Changes to a nanobody against an AlpA family phage regulatory protein

The target was an AlpA family phage regulatory protein from Luteimonas.

Target sequence: MFHRDLPIEGKIRFQTIKRVTGTESRSTIWRWEQAGKFPKSTRITPRMTVWDAAEVREWLADPVGWAKNGASTEVL

Starting nanobody, numbered sequentially along the chain: QVQLQQSGGGLVQAGGSLRLSCAASGRLSDDDVVGWFRQAPGKEREFVGGILWPLPTATYADSVRGRFTISRDDAKATVYLQMNSLKPEDTAVYYCATVSLFEDTYSKDSYAIWGQGTQVTVSS

Here is the predicted structure of the unmutated complex.
């Protein structure tokens, strides 16, 4: 279901992030991002922050265990 | 402090299904993970699957993927484990537990709050 709301590639904005994460809160996404538990955003203009759709898709496959820097690379 | 109350479980024949429930006594945060673990006799407690609270999807251990489904009911602060196509090797005490996303979510030692456990027995 959420899988279909993400393009296969390209950039997405916070509105799409809200749908796939179930959270309305930018501060929640920011906390996850700072801890390496969510894909890192890019500011492409002073007023526009985007995420890579493919990376967010990878995160959705394992939100509990996903880590940018190997923080959750431990074997189950 | 949040407490977890488990229900469900019991005896079922191989190929059968059961649903376990894990009800939280208070509010879970956007940073909370609810994990399911199981412990078979003589074995260590092992991760079965988990859900990051605000998300509609879950993560599963390979041994149960495709047979077990985790879901939640936000209004009841409850997480469910639907177990289908049960096998005798699924026999164990099943526990739900919570941990912050910022800890090691696959390690049983990171979890601070545990449900009381419920026995699942699958007969051949």
């Amino acid at each position: 279901m959420f899988h279909r709301d993400l393009p296969i590639e390209g950039k997405i904005r916070f509105q799409t992030i809200k749908r796939v994460t179930g959270t309305e809160s930018r501060s929640t996404i920011w906390r996850w991002e700072q801890a390496g538990k969510f894909p890192k955003s890019t500011r492409i203009t002073p007023r526009m922050t985007v995420w890579d759709a493919a990376e967010v898709r990878e995160w959705l496959a394992d939100p509990v265990g996903w880590a940018k820097n190997g923080a959750s690379t431990e074997v189950l | 402090q949040v407490q977890l109350q488990q229900s469900g479980g019991g005896l079922v024949q191989a190929g059968g299904s059961l649903r376990l429930s894990c009800a939280a006594s208070g509010r879970l945060s956007d940073d909370d993970v609810v994990g399911w673990f199981r412990q078979a006799p003589g074995k260590e407690r092992e991760f079965v699957g988990g859900i990051l609270w605000p998300l509609p999807t879950a993560t599963y251990a390979d041994s149960v993927r495709g047979r077990f489904t985790i879901s939640r009911d936000d209004a009841k602060a409850t997480v469910y484990l639907q177990m289908n196509s049960l096998k005798p090797e699924d026999t164990a005490v099943y526990y739900c537990a919570t941990v912050s996303l910022f800890e090691d979510t696959y390690s049983k030692d990171s979890y601070a709050i545990w449900g009381q456990g419920t026995q699942v027995t699958v007969s051949s």

Every structure and outcome described here came from computation, and no affinity was measured.

1. The first mutant combined Asp31Glu in CDR1 with Tyr106Lys in CDR3. In the starting template, Asp31 formed a salt bridge with the target's Arg31 and a hydrogen bond to its Trp32, while Tyr106 hydrogen-bonded to target Asp62 and lay against Val64 and Gly65. The mutant scored below the template. It could not be placed reliably on the target, so neither change could be singled out.

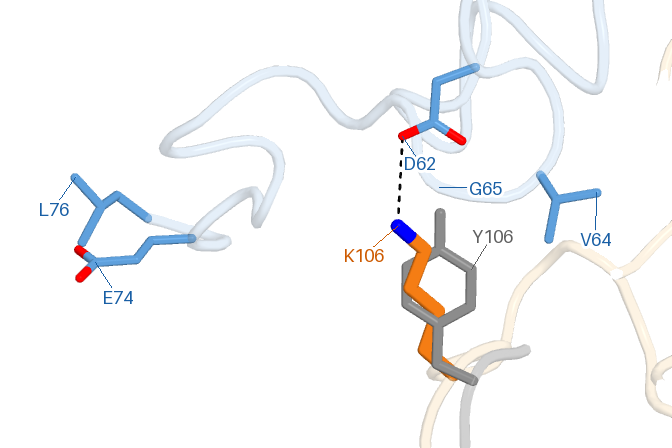
Tyr106Lys near target Asp62, Val64 and Gly65, with the old side chain gray, the new one orange and target residues blue. The close-ups each come from a single predicted structure, whose polar contacts are dashed; the text follows the consensus of the predictions, so the two can differ.

2. Thr57Gly removed a CDR2 side chain that had no consistent contact with the target. This gave a poorer predicted binder, with an uncertain position in the complex. Lost contacts did not explain it, although glycine may have made the loop too flexible.

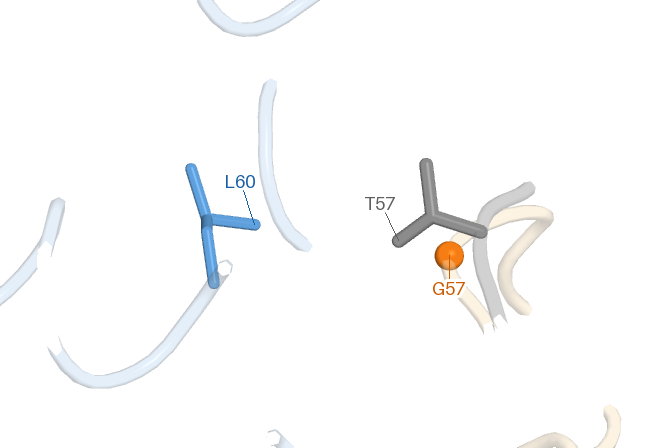
Thr57Gly near target Leu60, with the mutant superimposed on the template's pose.

3. Thr59Val in CDR2 was paired with Tyr106Trp. Both original residues hydrogen-bonded to target Asp62 and leaned on Val64. The mutant scored far below the template, and no dependable pose emerged. The changes took both hydroxyl groups away from the same carboxylate, a plausible cost, though the bulk of tryptophan could also have mattered.

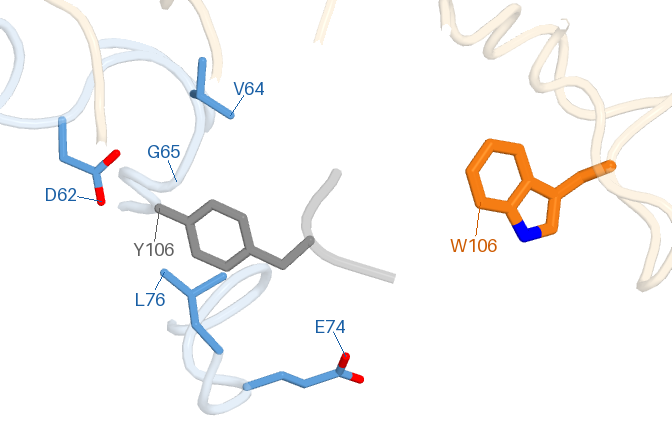
Tyr106Trp, overlaid on the template's pose, beside target Asp62, Val64 and Gly65.

4. Asp31Trp, on its own, replaced the carboxylate that engaged target Arg31 and Trp32. The result was a poorer predicted binder. Its contacts could not be assigned with confidence, but a small polar side chain probably suited this spot better than a large indole.

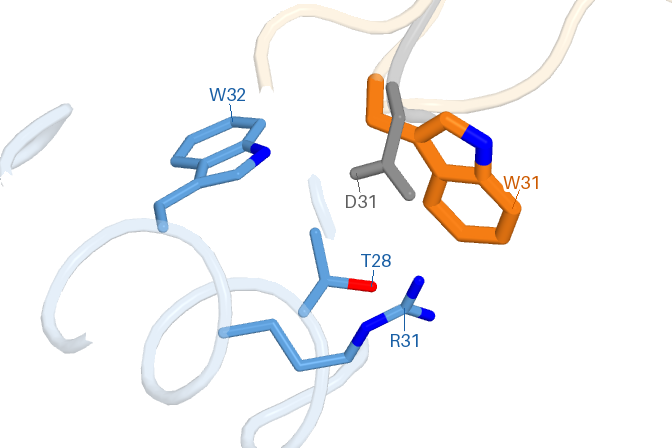
Asp31Trp with target Thr28, Arg31 and Trp32.

5. Leu52Phe enlarged a CDR2 residue resting on target Trp32, and Tyr106Asn shortened the side chain that reached target Asp62, Val64 and Gly65. Together they scored far below the template. With no trustworthy model of the complex, crowding at Trp32 was only one possibility, and the two effects could not be separated.

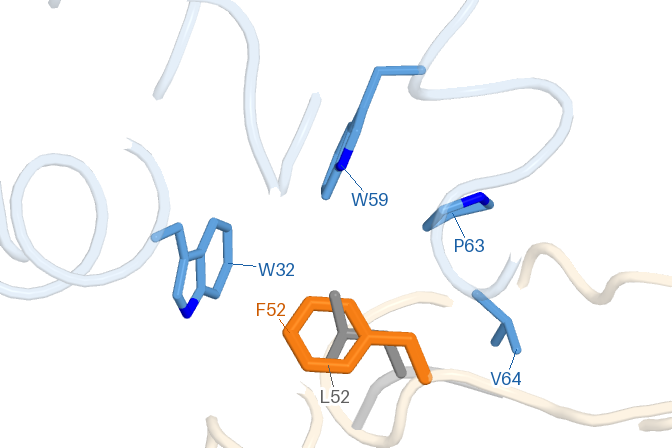
Leu52Phe among target Trp32, Trp59, Pro63 and Val64.

6. Phe102Leu trimmed a CDR3 residue that lay across Arg31, Trp32 and Ala35 on a target helix. The mutant was a better predicted binder and became the template. Leu102 still met Arg31 and Trp32 but no longer reached Ala35. Elsewhere, binder Leu52 gained target Trp59 and Pro63, binder Asp30 moved from target Thr28 to Thr23, and binder Asp31 lost its salt bridge. The smaller side chain probably let the nanobody settle more closely onto the neighbouring hydrophobic surface, outweighing the polar losses.

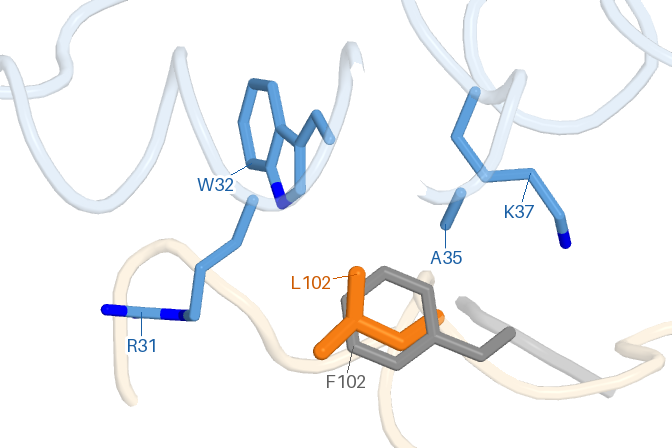
Phe102Leu beside target Arg31, Trp32 and Ala35.

7. Leu52Ile was combined with the reversal Leu102Phe. In the template, Leu52 touched target Trp32, Trp59 and Pro63, and Leu102 touched target Arg31 and Trp32. This mutant scored below the template. Ile52 exchanged target Trp59 for Val64, Phe102 lay on Trp32 and Ala35, and CDR1 recovered its polar links to target Thr28 and Arg31. The partial return of the starting contacts suggested that phenylalanine favored the earlier seating, although isoleucine may have contributed to the loss.

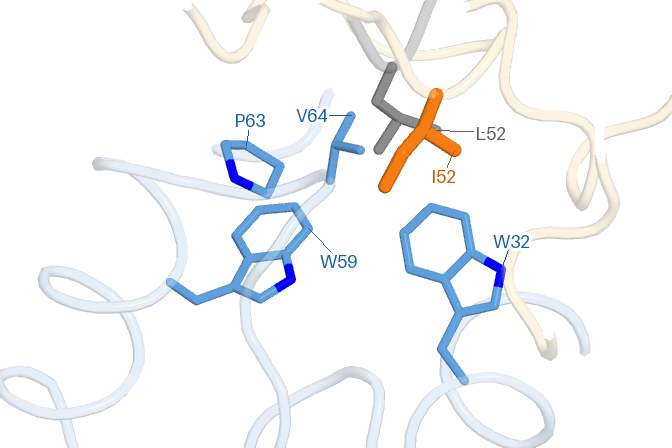
Leu52Ile with target Trp32, Trp59, Pro63 and Val64.

8. Leu55Asn and Leu102Val came next. Leu55, in CDR2, sat among target Thr21, Trp59 and Pro63, while Leu102 rested on target Arg31 and Trp32. The pair made a far poorer predicted binder, for which no reliable orientation was found. A polar amide facing a largely nonpolar patch seemed the likelier cause, but that change was not tested alone.

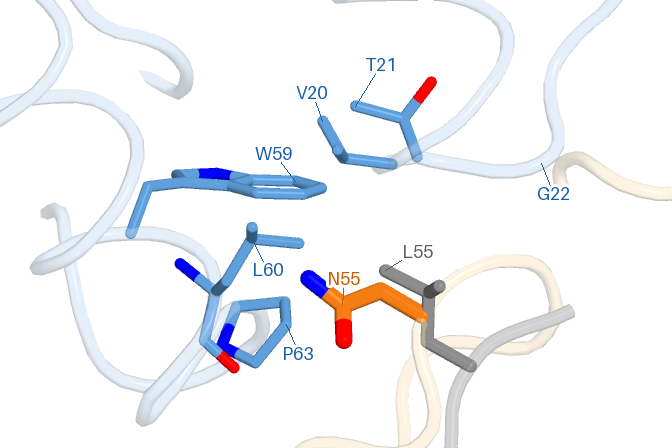
Leu55Asn, superimposed on the template's pose, near target Thr21, Trp59 and Pro63.

9. Leu102Tyr put a phenol in place of the leucine that met target Arg31 and Trp32. It scored far below the template, leaving the binding geometry unresolved. Since leucine had already outperformed phenylalanine, a rigid aromatic ring probably fitted badly against this helix, and the hydroxyl may have added a burial penalty.

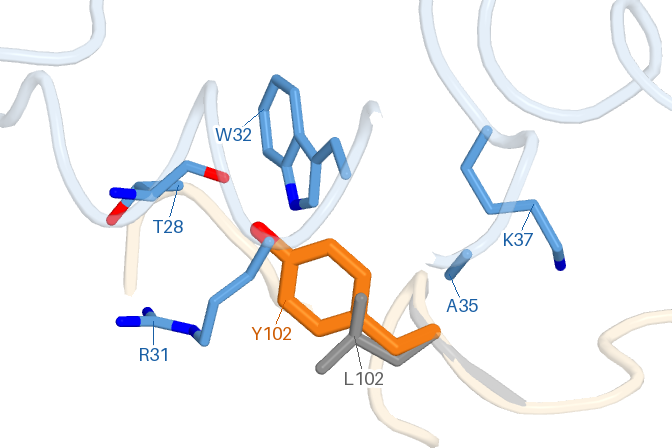
Leu102Tyr, overlaid on the template's pose, by target Arg31, Trp32 and Ala35.

10. Tyr106Pro changed a residue that, in this template, lay against target Lys68. The mutant was a far poorer predicted binder and had no well-defined placement. Proline restricts the backbone and removes its amide hydrogen, so distortion of CDR3 was a reasonable explanation.

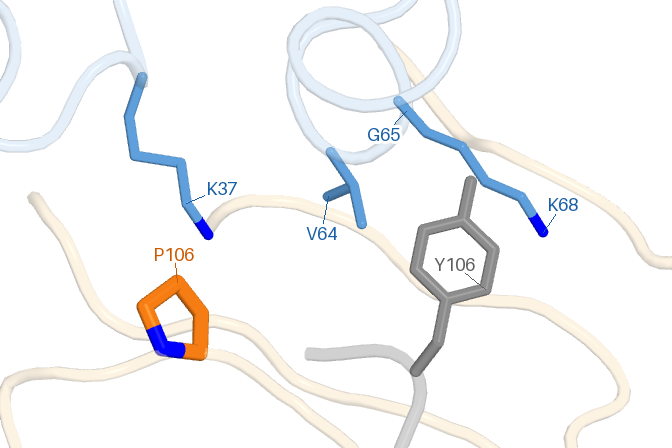
Tyr106Pro, laid onto the template's pose, near target Val64, Gly65 and Lys68.

11. Thr59Arg was made together with Leu101Phe in CDR3. Thr59 hydrogen-bonded to target Asp62 and touched Val64 and Gly65; Leu101 contacted target Trp32 and Lys37, with a hydrogen bond from its backbone to that lysine. The mutant scored above the template, and both changes were carried forward. Arg59 kept the Val64 and Gly65 contacts, formed a salt bridge with Asp62 and hydrogen-bonded to the backbone of target Thr73. Phe101 retained the leucine's interactions and extended to target Trp59 and Pro63. Binder Leu55 also gained target Leu60, while Tyr106 left target Lys68. Charge pairing and fuller hydrophobic coverage were both plausible gains, though their shares were unknown.

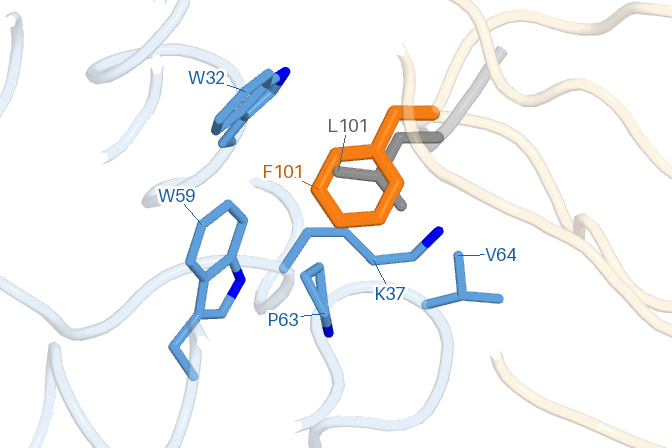
Leu101Phe among target Trp32, Lys37, Trp59 and Pro63.

12. Arg59Thr undid the arginine paired with target Asp62, while Tyr106Arg replaced a ring now resting on target Leu76. A far poorer predicted binder resulted. Thr59 hydrogen-bonded to Asp62 and to the backbone of target Gly65, and Arg106 came close to the positively charged target Lys68. The missing salt bridge to Asp62, the new repulsion, or both could have been responsible.

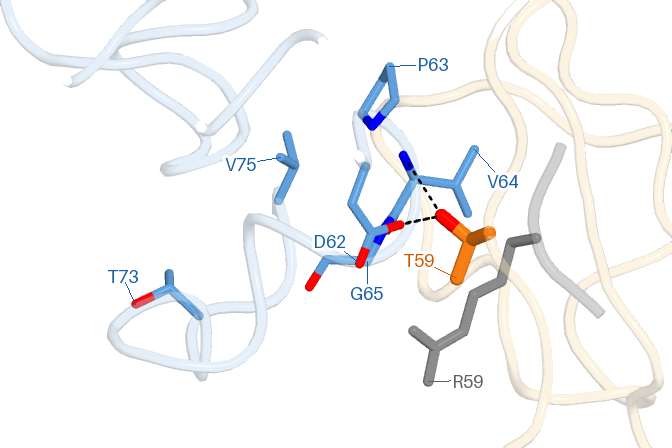
Arg59Thr with target Asp62, Val64, Gly65 and Thr73.

13. Tyr106Gln alone exchanged the ring on target Leu76 for a neutral amide. The mutant scored about level with the template, which was retained. Gln106 only grazed target Val64 and Gly65. Binder Asp31 regained its salt bridge, while Leu55 and Leu102 lost touch with target Leu60 and Arg31, respectively. The aromatic ring therefore appeared dispensable, at least in this template.

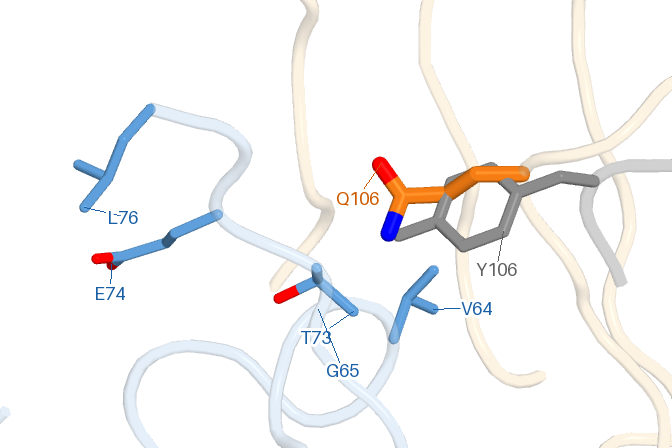
Tyr106Gln near target Val64, Gly65 and Leu76.

14. Phe101Leu was combined with Tyr106Arg. Phe101 spanned target Trp32, Lys37, Trp59 and Pro63, and Tyr106 touched target Leu76. The mutant scored far below the template. Leu101 no longer reached Trp59 or Pro63, and Arg106 hydrogen-bonded to the backbone of target Val75. Reduced hydrophobic coverage was a likely cost, but Arg106 had also been present in mutant 12, so neither reversal established the worth of the residue it removed.

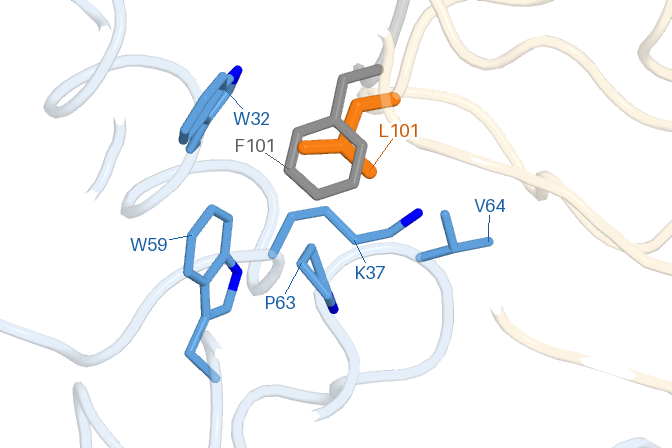
Phe101Leu beside target Trp32, Lys37, Trp59 and Pro63.

15. Ile51Met and Leu55His both lay in CDR2. Ile51 just brushed target Val64, whereas Leu55 nestled against target Thr21, Trp59, Leu60 and Pro63. This was a far poorer predicted binder. Met51 remained marginal, while His55 kept Leu60 and Pro63 but lost Thr21 and Trp59. The contacts pointed to the flat, polar imidazole as a poor substitute for leucine, without excluding an effect of methionine.

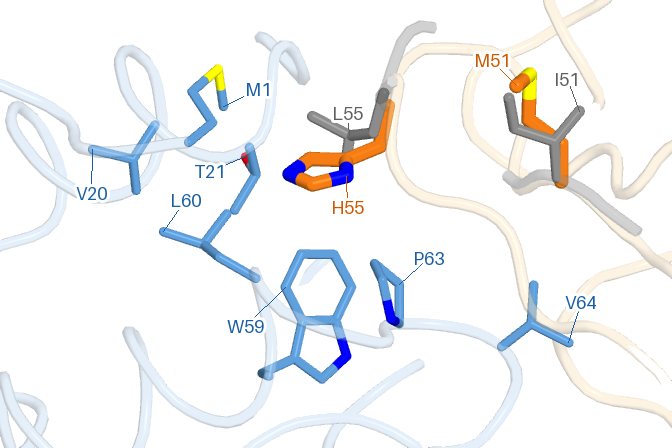
Leu55His and Ile51Met with target Thr21, Trp59, Leu60, Pro63 and Val64.

16. Thr57Asn was paired with Thr105Arg in CDR3. Thr57 by now touched target Ala61, and Thr105 made only glancing contact with target Lys37 and Val64. The pair scored far below the template and gave no credible pose. Arginine near Lys37 might have been repelled, or asparagine might have altered CDR2, but there were no contacts to decide between them.

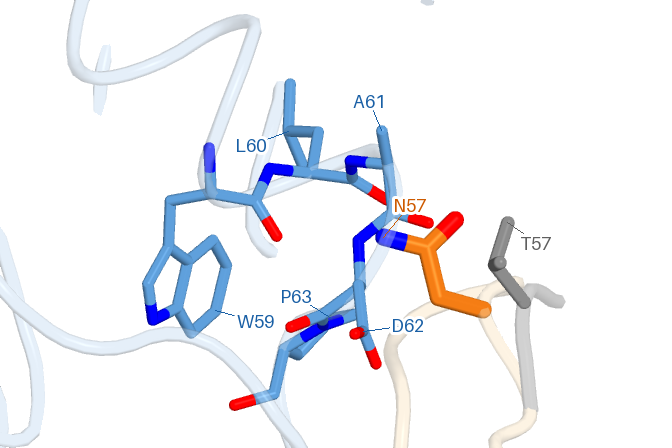
Thr57Asn, superimposed on the template's pose, near target Leu60, Ala61 and Asp62.

17. Asp31Tyr and Thr57Phe introduced two aromatic rings, where Asp31 had hydrogen-bonded to target Trp32 and Thr57 had touched target Ala61. The mutant was a far poorer predicted binder. Both rings found partners: Tyr31 met target Thr23, Thr28 and Trp32, and Phe57 met target Leu60 and Pro63. However, the hydrogen bond disappeared, and binder Leu52 lost target Trp59 and Pro63. Added bulk at the edges may have eased the nanobody away from the central patch.

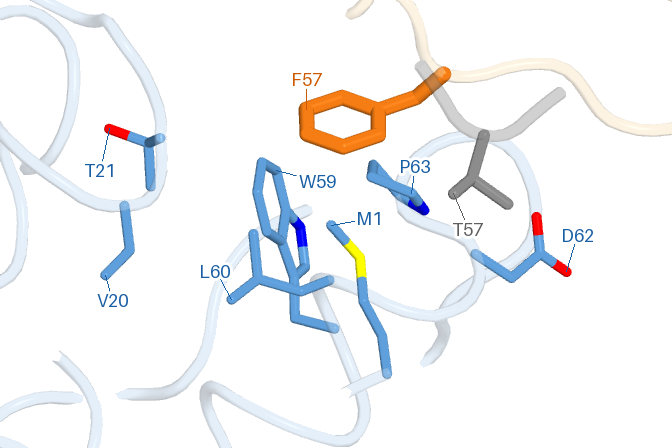
Thr57Phe with target Trp59, Leu60 and Pro63.

18. Leu102Met changed the residue on target Arg31 and Trp32, and Ser107Ala changed a CDR3 residue with no persistent partner. Predicted binding was essentially unchanged, and neither change was kept. Met102 touched the same residues as leucine, while Ala107 remained uninvolved. A flexible, nonaromatic side chain of similar size seemed acceptable at binder position 102.

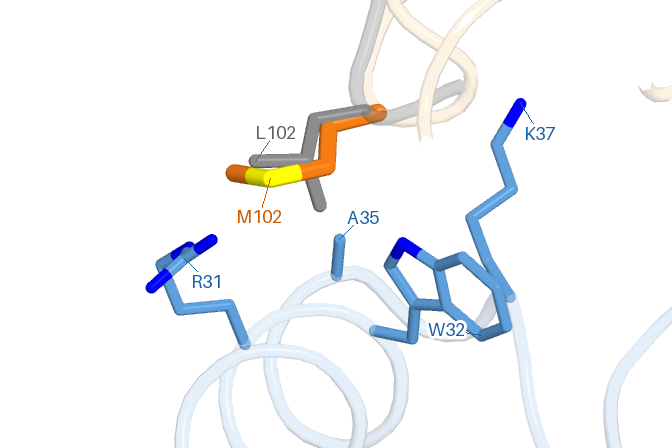
Leu102Met beside target Arg31, Trp32 and Ala35.

19. Leu55Ile and Leu102Val replaced two leucines with beta-branched residues. Leu55 contacted target Thr21, Trp59, Leu60 and Pro63, and Leu102 contacted target Arg31 and Trp32. The mutant scored above the template and replaced it. Ile55 kept the same partners, Val102 added target Ala35, and binder Asp31 restored its salt bridge with target Arg31. Compact hydrophobic side chains may have allowed a closer fit, though neither change could be credited alone. Valine's presence here also strengthened the suspicion that asparagine had been the problem in mutant 8.

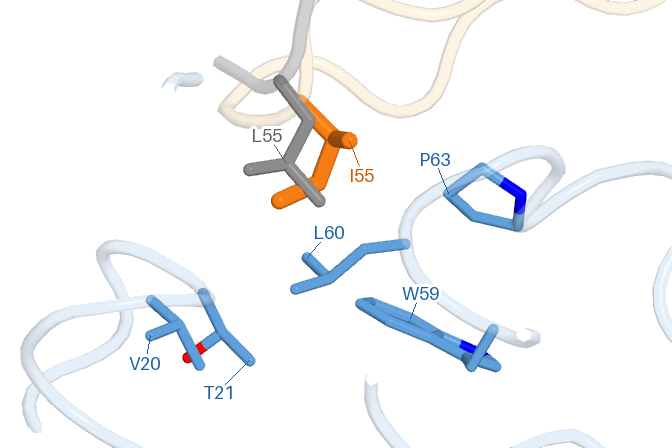
Leu55Ile among target Thr21, Trp59, Leu60 and Pro63.

Mutant 19 was the best design overall, carrying Leu55Ile, Thr59Arg, Leu101Phe and Phe102Val relative to the start. It was a far better predicted binder than the starting nanobody, and its interface was modelled with moderate confidence.

Final sequence: QVQLQQSGGGLVQAGGSLRLSCAASGRLSDDDVVGWFRQAPGKEREFVGGILWPIPTARYADSVRGRFTISRDDAKATVYLQMNSLKPEDTAVYYCATVSFVEDTYSKDSYAIWGQGTQVTVSS

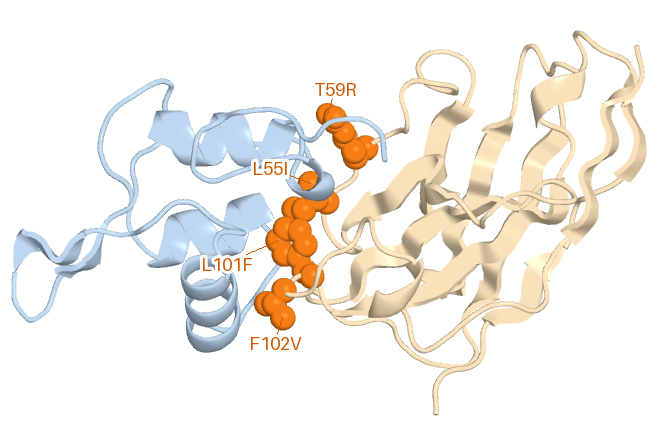
The final complex, with the target pale blue, the binder pale orange and the side chains that differ from the start as orange spheres.

The predictions favored a binder that covered the target's hydrophobic surface at Trp32, Trp59 and Pro63, using aliphatic side chains at binder positions 52 and 55 and phenylalanine at 101. Beside them, position 102 was best served by a modest nonaromatic residue, such as valine, leucine or methionine, against the target helix bearing Arg31 and Trp32. Complementary charges flanked this core, with binder Arg59 meeting target Asp62 and binder Asp31 meeting target Arg31, although the latter bridge came and went without tracking the outcome. The support for Ile55, Arg59, Phe101 and Val102 came from paired changes.

Single changes argued against aromatic rings at binder position 102, tryptophan at 31, glycine at 57 and proline at 106, where glutamine was tolerated. Less directly, the paired changes suggested avoiding polar residues at 55, extra bulk at 52 or 57, and positive charge at 105 or 106, near the target's lysines.